How does a protein grip a surface that is greasy in one spot and charged in the next? It has to cover the nonpolar side chains without leaving nearby polar groups stripped of both water and a partner. That is the problem posed by our target, a bacterial DUF6968 domain-containing protein, where loops and helices bring leucines, prolines and aromatic rings close to histidines and charged residues.

The target sequence is: MDDPIATMEMMAVHPDGTRAPLIVEIGKPYSVDTEEWACPVSLKPLYPRLPDQHGVDSMQALCLALSLVFDLLSNFKEKGGALQYEEGEEFSINSYGFGRFKPIIQDDPTDE

Our binder, a nanobody of 120 residues, starts as: QVQLQESGGGLVQPGGSLRLSCTASESIGSADWMGWYRQISGKERELVARITYDGSYIDYSDSVKGRFTITRDNTKNTVYLQMNSLKRGDTAVYYCNADVVGVNGLEDIWGQGTQVTVSS

Co-folded model of the target and the binder:
Amino acid sequence: MDDPIATMEMMAVHPDGTRAPLIVEIGKPYSVDTEEWACPVSLKPLYPRLPDQHGVDSMQALCLALSLVFDLLSNFKEKGGALQYEEGEEFSINSYGFGRFKPIIQDDPTDE
Amino acid sequence: QVQLQESGGGLVQPGGSLRLSCTASESIGSADWMGWYRQISGKERELVARITYDGSYIDYSDSVKGRFTITRDNTKNTVYLQMNSLKRGDTAVYYCNADVVGVNGLEDIWGQGTQVTVSS
């Protein structure tokens, strides 16, 4: 991807034990048409090509691209893969805040 | 909605061969993984083999390496599993899976399954 706006690197461990670098890149959202935007997204080499993710504005396209990153990484793990730091510890994807929402709950203590 | 149809399952003697086919109901694009999982009775579903659209990545479970071969024909929206040297332990329901990624995200699609029984 030319000129990514964000990157994230990890080690992908396949079910057969093969361990290889995985590079996640997000590109700059761009306008496709009135109320249609696209955001480039890449997870190589695990997904050789990914379609740009579409939204009604640049914010939505970006958010949907990030949501796809989380879904693809979660799907890889669910199907027997693992994600690791280079040193071999489990990669802490939840520390990136992917898809975390906390409903506003009146009179309840916040746990985050 | 993409749908997957498996075929080619059946009864075979140990040491025999079968070829499974899985056809998608529409083109699933160049971004997608397709593959085979199996569920042995009383166990969780496990990976057998999977392949990327262009064949640049192929994953096999250790239990099938050297005996099974996955191939993909994108002009037919079809993935094949050639199963050779079948063992009684290969008896399972075999499920086709596709990771279909479109402009609106990931769709994780499963077939209905096809029974493979290895028995003398």

Every structure here is a prediction, and every verdict on binding is drawn from those models without any measurement. Residues are numbered sequentially along each chain, not by an antibody scheme.

At the outset, the binder's CDR1 lies against the target's loop from Leu46 to Leu50, and CDR2 reaches the target's His14. CDR3 runs from the target's Gln53 and His54 to the helix bearing Leu68, Asn75 and Lys79. Each design mutates the current lead, initially this starting nanobody, and is compared with it.

What happens when CDR3 receives Gly102Phe, Val103Asp and Asn104Gly together? Predicted binding is stronger, and this design becomes the current lead. Val103 rested against the target's His54 with a hydrogen bond between backbones, whereas Asp103 hydrogen-bonds to both the side chain and backbone of that histidine. Gly104 gains a backbone bond to the target's Gln53 as Gly105 loses one, and the Phe102 ring makes little contact. A carboxylate is a plausible partner for histidine, but the three mutations share the credit.

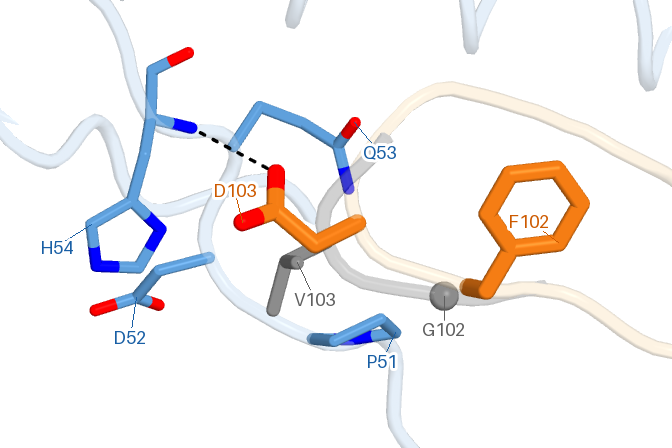
Val103Asp and Gly102Phe beside the target's Pro51, Gln53 and His54, with old side chains gray, new ones orange and target residues blue. Here and below, any dashes link polar atoms that lie close in one sampled model; only those that persist from model to model count as bonds in the text.

How do Gly105Val, Leu106Lys and Asp108Glu fare further along CDR3? The design ranks far worse, and the model cannot place it reliably on the target. In the lead, Gly105 skims the target's Leu68, Leu106 covers its Leu72 and Asn75, and Asp108 pairs with its Lys79. Crowding at 105 or a charge against leucine could each be responsible.

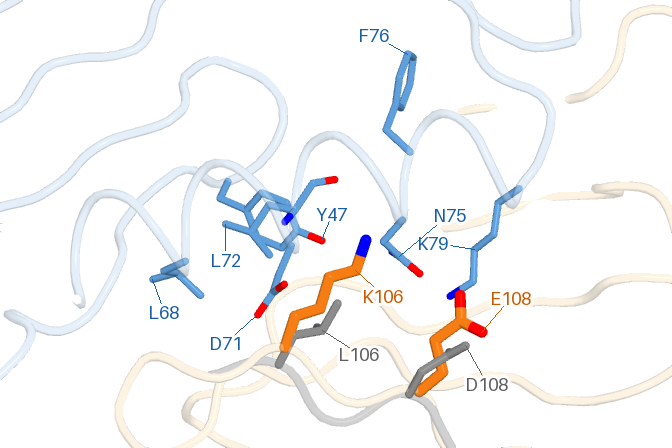
Leu106Lys and Asp108Glu, laid onto the lead's pose, near the target's Leu72, Asn75 and Lys79.

What about Arg50Ile, in CDR2? It is expected to be a much weaker binder, with no dependable docking arrangement. Arg50 has no persistent target contact in this lead, so lost contacts cannot explain the result. The arginine may help shape the binder's own face.

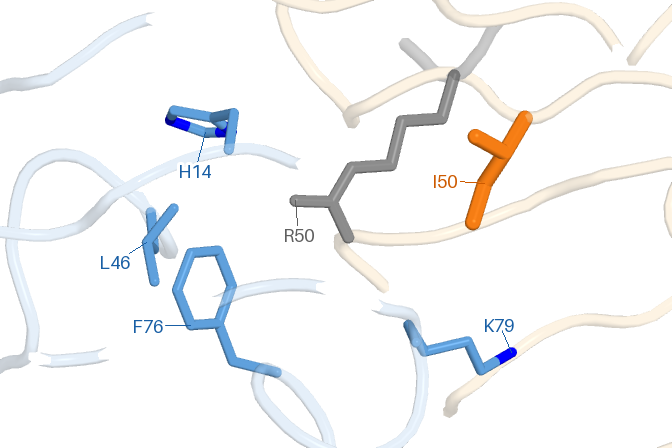
Arg50Ile with the target's His14, Leu46, Phe76 and Lys79.

And if the same position takes an aromatic ring, Arg50Trp? The predicted effect is negative, though less severe. Neither side chain holds a lasting contact with the target, so the cause is unclear, but bulk alone does not appear to replace arginine.

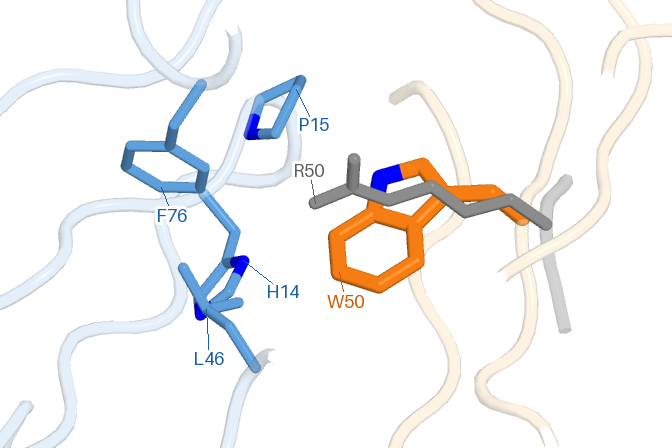
Arg50Trp with the target's His14, Pro15, Leu46 and Phe76.

What does Tyr57Leu do, also in CDR2? It ranks far better and is carried forward as the current lead. The tyrosine lay against the target's Pro45; leucine keeps that contact and adds Leu46, while the binder's Arg50 now settles against the target's Phe76. A smaller, branched hydrocarbon probably fits this nonpolar patch more closely than a flat ring does.

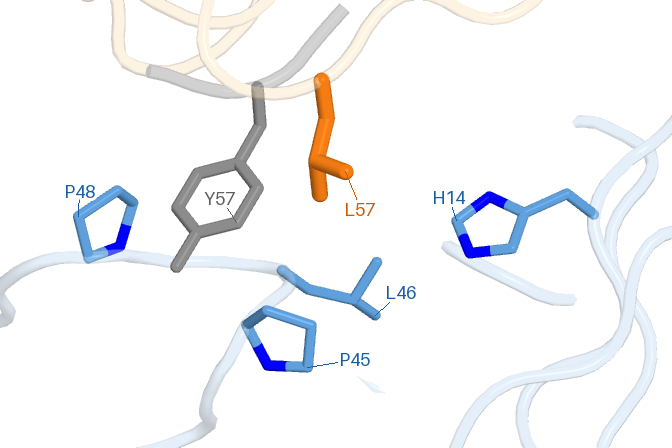
Tyr57Leu near the target's His14, Pro45, Leu46 and Pro48.

How does CDR3 respond to Val100Arg? Predicted binding is weaker. Neither valine nor arginine engages the target here, but the binder's Arg50 loses its contact with the target's Phe76. Any harm is presumably indirect, perhaps through the shape of the loop.

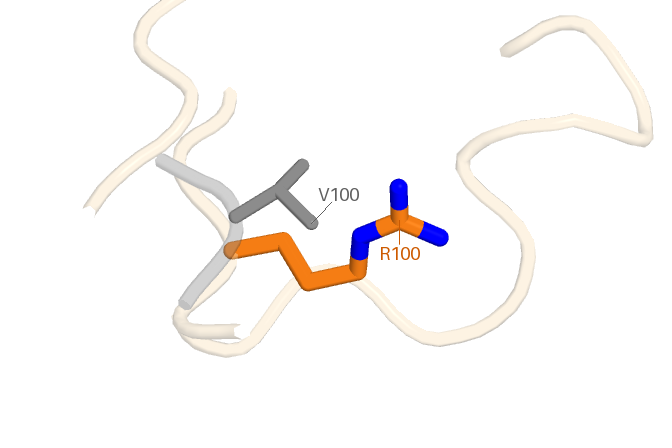
Val100Arg, with no target residue close enough to be drawn.

Suppose Gly104Asn restores the original residue: what then? The mutation is predicted to be neutral, and the lead keeps its glycine. The backbone bond to the target's Gln53 shifts from position 104 to Gly105, and Asp103 trades its hydrogen bonds with the target's His54 for one between backbones. The loop seems to have two comparable arrangements, which suggests the earlier CDR3 gain owes more to positions 102 or 103.

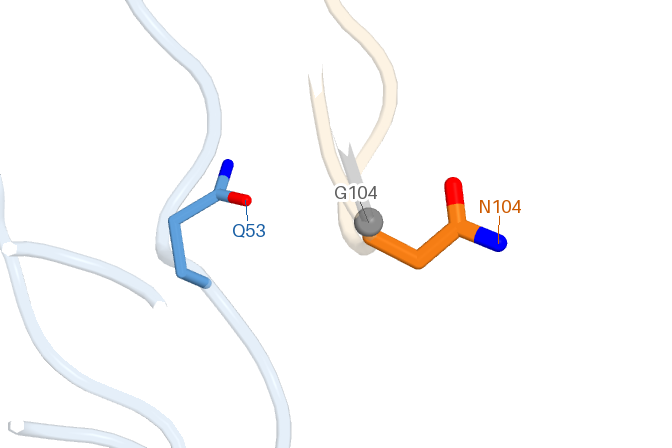
Gly104Asn next to the target's Gln53.

What comes of combining Asp32Asn in CDR1 with Asp99Glu and Glu107Arg in CDR3? This design ranks worse. Asn32 stays against the target's Tyr47 and adds a hydrogen bond to the backbone of its Arg49. Glu99 retains the links to the target's Asn75 and Lys79 and also bonds to Tyr47, while position 107 remains out of contact. Elsewhere, the binder's Arg50 leaves the target's Phe76, and its Asn97 lets go of Lys79. Those losses, or the more positive charge near a target arginine and lysine, may outweigh the new bonds.

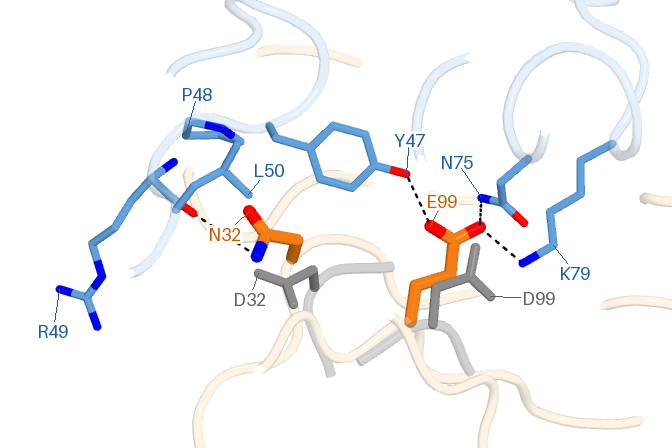
Asp99Glu and Asp32Asn with the target's Tyr47, Arg49, Asn75 and Lys79.

What is the effect of Asp108Gly, at the end of CDR3? The design ranks about the same, so the lead stands. The aspartate's salt bridge to the target's Lys79 disappears, as does the binder's Arg50 contact with Phe76. That bridge may be dispensable because the binder's Asp99 already pairs with the same lysine.

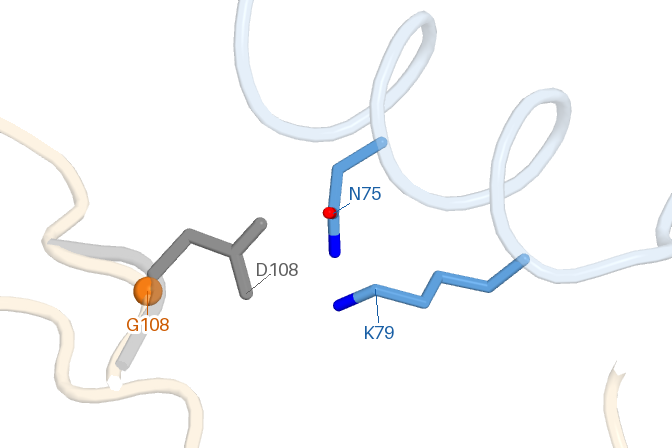
Asp108Gly near the target's Asn75 and Lys79.

How about Gly105Ile alone, in CDR3? Predicted binding is far weaker, and no trustworthy complex emerges. Gly105 only grazes the target's Gln53 and Leu68, yet a light contact need not mean spare room. Isoleucine may collide with the target or forbid a backbone turn that glycine allows.

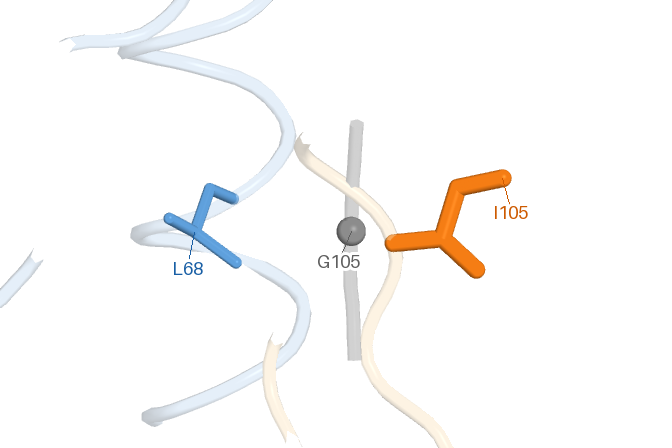
Gly105Ile beside the target's Leu68.

Returning to CDR2, where does Arg50Phe leave us? It is predicted to be strongly deleterious. Arg50 lies against the target's Phe76 in this lead, and the new ring fails to take its place. The binder's Asp32, Tyr37 and Leu57 also lose their respective contacts with the target's Tyr47, Lys79 and Pro45, suggesting a shift across the whole face.

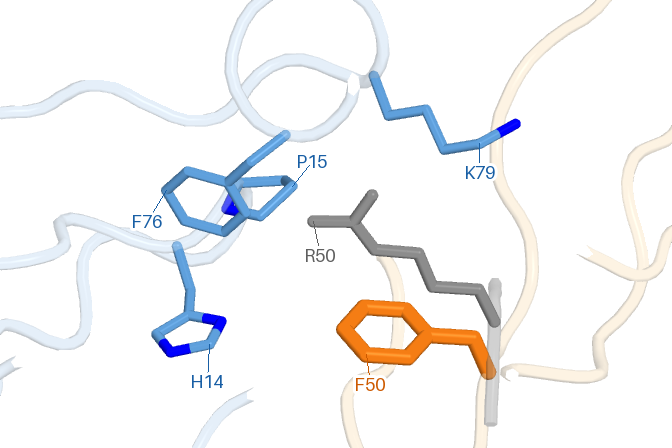
Arg50Phe with the target's His14, Pro15, Phe76 and Lys79.

What does one extra methylene do in the CDR1 mutation Asp32Glu? The predicted effect is negative. Glutamate keeps the contact with the target's Tyr47 and even adds a salt bridge to its Arg49. The contacts do not explain the decline, although immobilizing and desolvating a longer side chain can cost more than an ion pair returns.

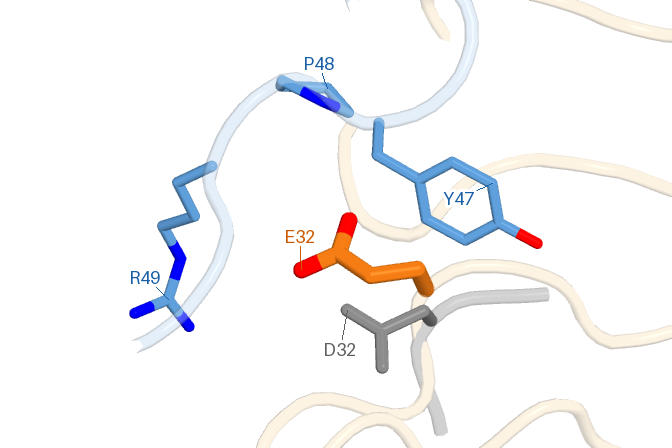
Asp32Glu with the target's Tyr47, Pro48 and Arg49.

What if CDR3 takes Asp103Lys, Gly105Asp and Asp108Glu? The result is expected to be a far weaker binder, and its position on the target is unresolved. Lysine removes the carboxylate that bonded to the target's His54, aspartate puts a charged side chain near its Leu68, and the acid facing its Lys79 lengthens. The first two are likelier suspects, but we cannot separate them.

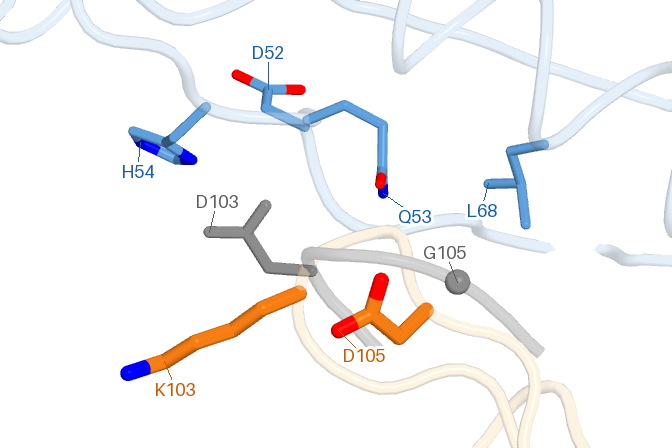
Asp103Lys and Gly105Asp, laid onto the lead's pose, near the target's Gln53, His54 and Leu68.

How does Val101Ser, in the same loop, compare? It ranks far worse and yields no convincing bound arrangement. Val101 nestles among the target's Tyr47, Leu50, Pro51 and Leu68. Serine would fill less of that pocket and bring a hydroxyl into greasy surroundings, so this valine looks like a hydrophobic anchor.

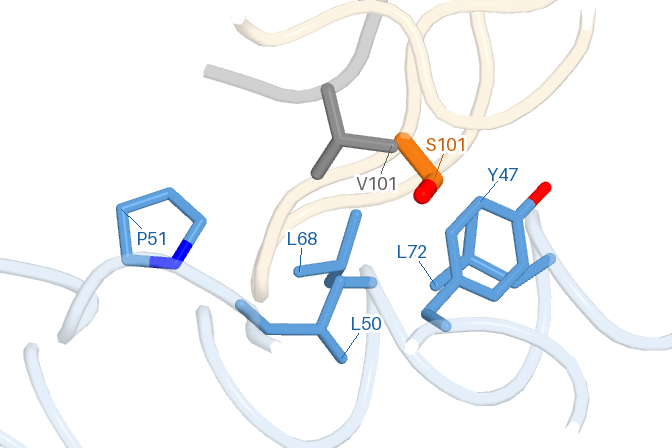
Val101Ser, laid onto the lead's pose, among the target's Tyr47, Leu50, Pro51 and Leu68.

What follows from Asp32Val and Trp33Leu in CDR1, with Arg50Tyr in CDR2? Predicted binding is much weaker. Trp33 covered the target's Leu46 and Tyr47 and hydrogen-bonded to the Leu46 backbone; leucine does neither. Val32 only brushes Tyr47, Tyr50 gives up the target's Phe76, and the binder's Asp59 loses its bond to the target's His14. Losing the indole is probably costly, but replacing Arg50 has already proved harmful alone.

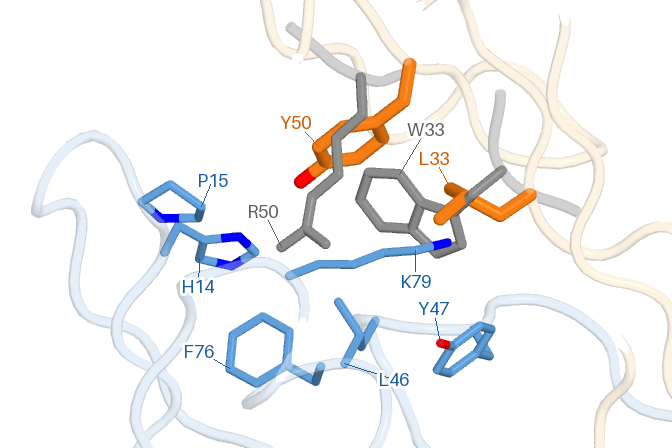
Trp33Leu and Arg50Tyr with the target's His14, Leu46, Tyr47 and Phe76.

Now take Arg50Leu in CDR2 with Asp103Glu and Gly105Asp in CDR3: what is the verdict? The predicted effect is strongly negative, and the model finds no reliable placement. The design replaces the arginine against the target's Phe76, lengthens the acid at its His54 and adds a side chain near its Leu68. With positions 50 and 105 both sensitive, we learn little about Glu103 itself.

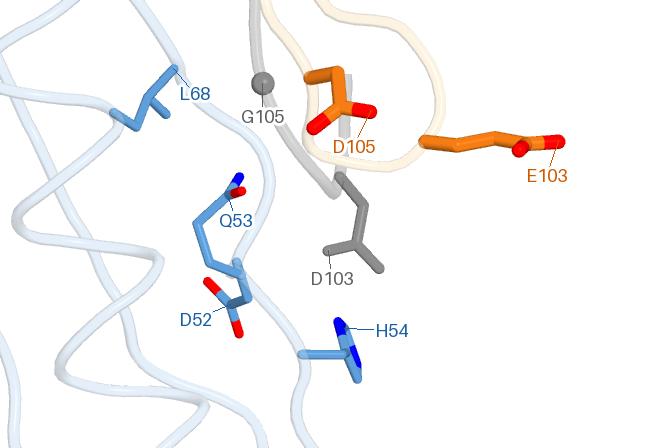
Asp103Glu and Gly105Asp, laid onto the lead's pose, near the target's Gln53, His54 and Leu68.

What happens with Asp32Thr, Arg50Asp and Asp99His, one in each CDR? This combination ranks far worse. Thr32 falls away from the target's Tyr47, and Asp50 from its Phe76. His99 hydrogen-bonds to Tyr47 and touches the target's Asn75, but forms no salt bridge with Lys79. Losing that acid and reversing the charge at 50 could both contribute.

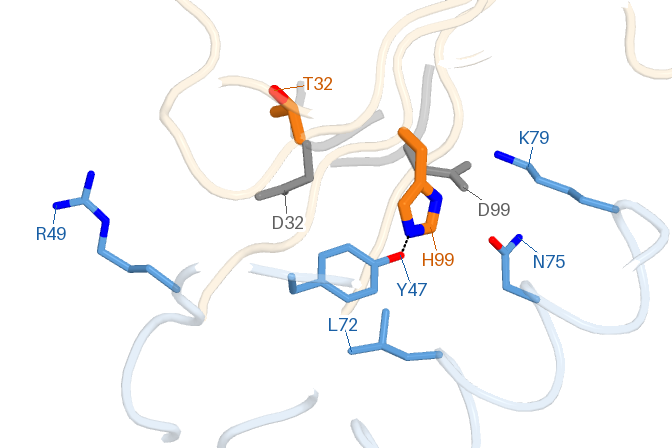
Asp99His and Asp32Thr with the target's Tyr47, Arg49, Asn75 and Lys79.

How does the binder respond to Asp32Asn, Leu57Tyr and Val100Phe? Together they are predicted to be highly deleterious. Asn32 still meets the target's Tyr47, and Phe100 stays out of contact. Tyr57 touches the target's His14 and Pro45 but gives up Leu46, while the binder's Arg50 and Lys65 lose the target's Phe76 and Asp16, respectively. This agrees with the earlier preference for Leu57, though the other mutations may add to the cost.

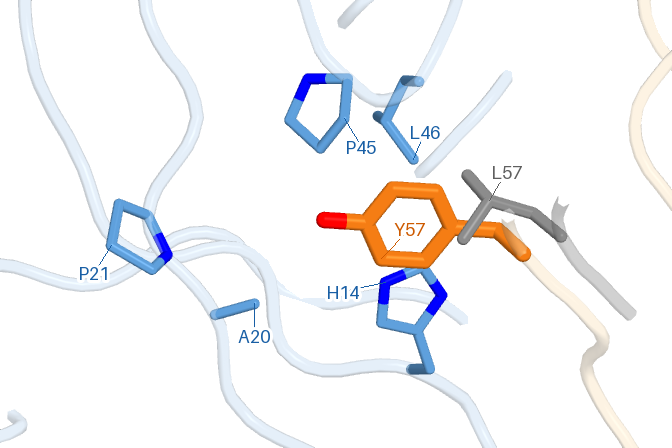
Leu57Tyr near the target's His14, Pro45 and Leu46.

And what of Gly29Asp in CDR1, Thr52Leu in CDR2 and Asp99Glu in CDR3? The design is expected to be a stronger binder and becomes the current lead. Position 29, previously out of contact, now hydrogen-bonds through its backbone to the target's Arg49, which also engages the binder's Ala31 and Asp32. Thr52 only skimmed the target's Leu46, whereas Leu52 rests on its Pro48, joined by the binder's Tyr53. Glu99 keeps the target's Asn75 and Lys79 and adds a bond to Tyr47. The binder's Asn97 loses Lys79 and its Val101 loses Pro51, but a fuller hold on this target loop plausibly compensates. Glu99 also appeared in a design that ranked worse, so no single mutation can claim the gain.

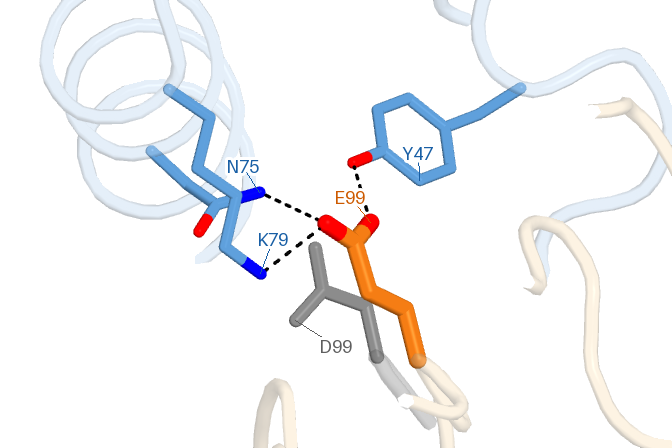
Asp99Glu with the target's Tyr47, Asn75 and Lys79.

That design is the best overall. It carries Gly29Asp, Thr52Leu, Tyr57Leu, Asp99Glu, Gly102Phe, Val103Asp and Asn104Gly, ranks far better than the start, and has a confidently modelled interface.

Its sequence is: QVQLQESGGGLVQPGGSLRLSCTASESIDSADWMGWYRQISGKERELVARILYDGSLIDYSDSVKGRFTITRDNTKNTVYLQMNSLKRGDTAVYYCNAEVVFDGGLEDIWGQGTQVTVSS

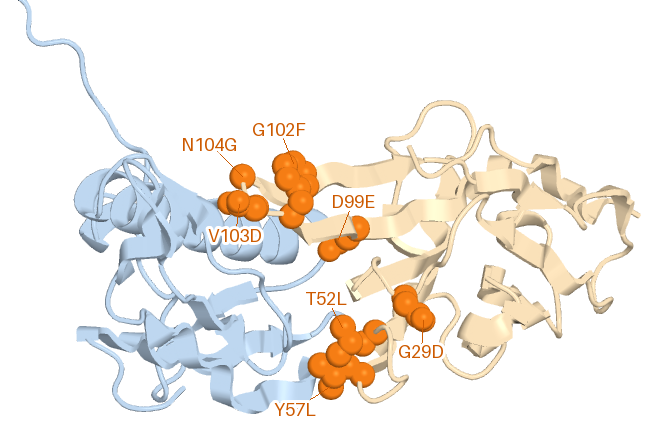
The whole final complex, with the target pale blue, the binder pale orange and side chains that differ from the start as orange spheres.

So what does this target want? The predictions favor well-fitted nonpolar side chains on its greasy patches: the binder's Val101 among the target's Tyr47, Leu50 and Leu68, and Leu57 against its Pro45 and Leu46. The best design also puts Trp33 over the target's Leu46 and Tyr47, Leu52 on Pro48 and Leu106 on Leu72, although none of these is tested alone. Around them, the models favor binder acids: at 99 for the target's Lys79, at 103 for its His54, and a short one at 32 near its Arg49.

They also favor keeping the binder's Arg50 and Gly105, since every design replacing either ranks worse, while positions 104 and 108 tolerate the mutations tried singly. The things to avoid are a small polar residue at 101, a side chain at 105, tyrosine at 57 and, more tentatively, bulk at 100. Nor does an added salt bridge guarantee stronger predicted binding on this surface, where fit appears to matter more.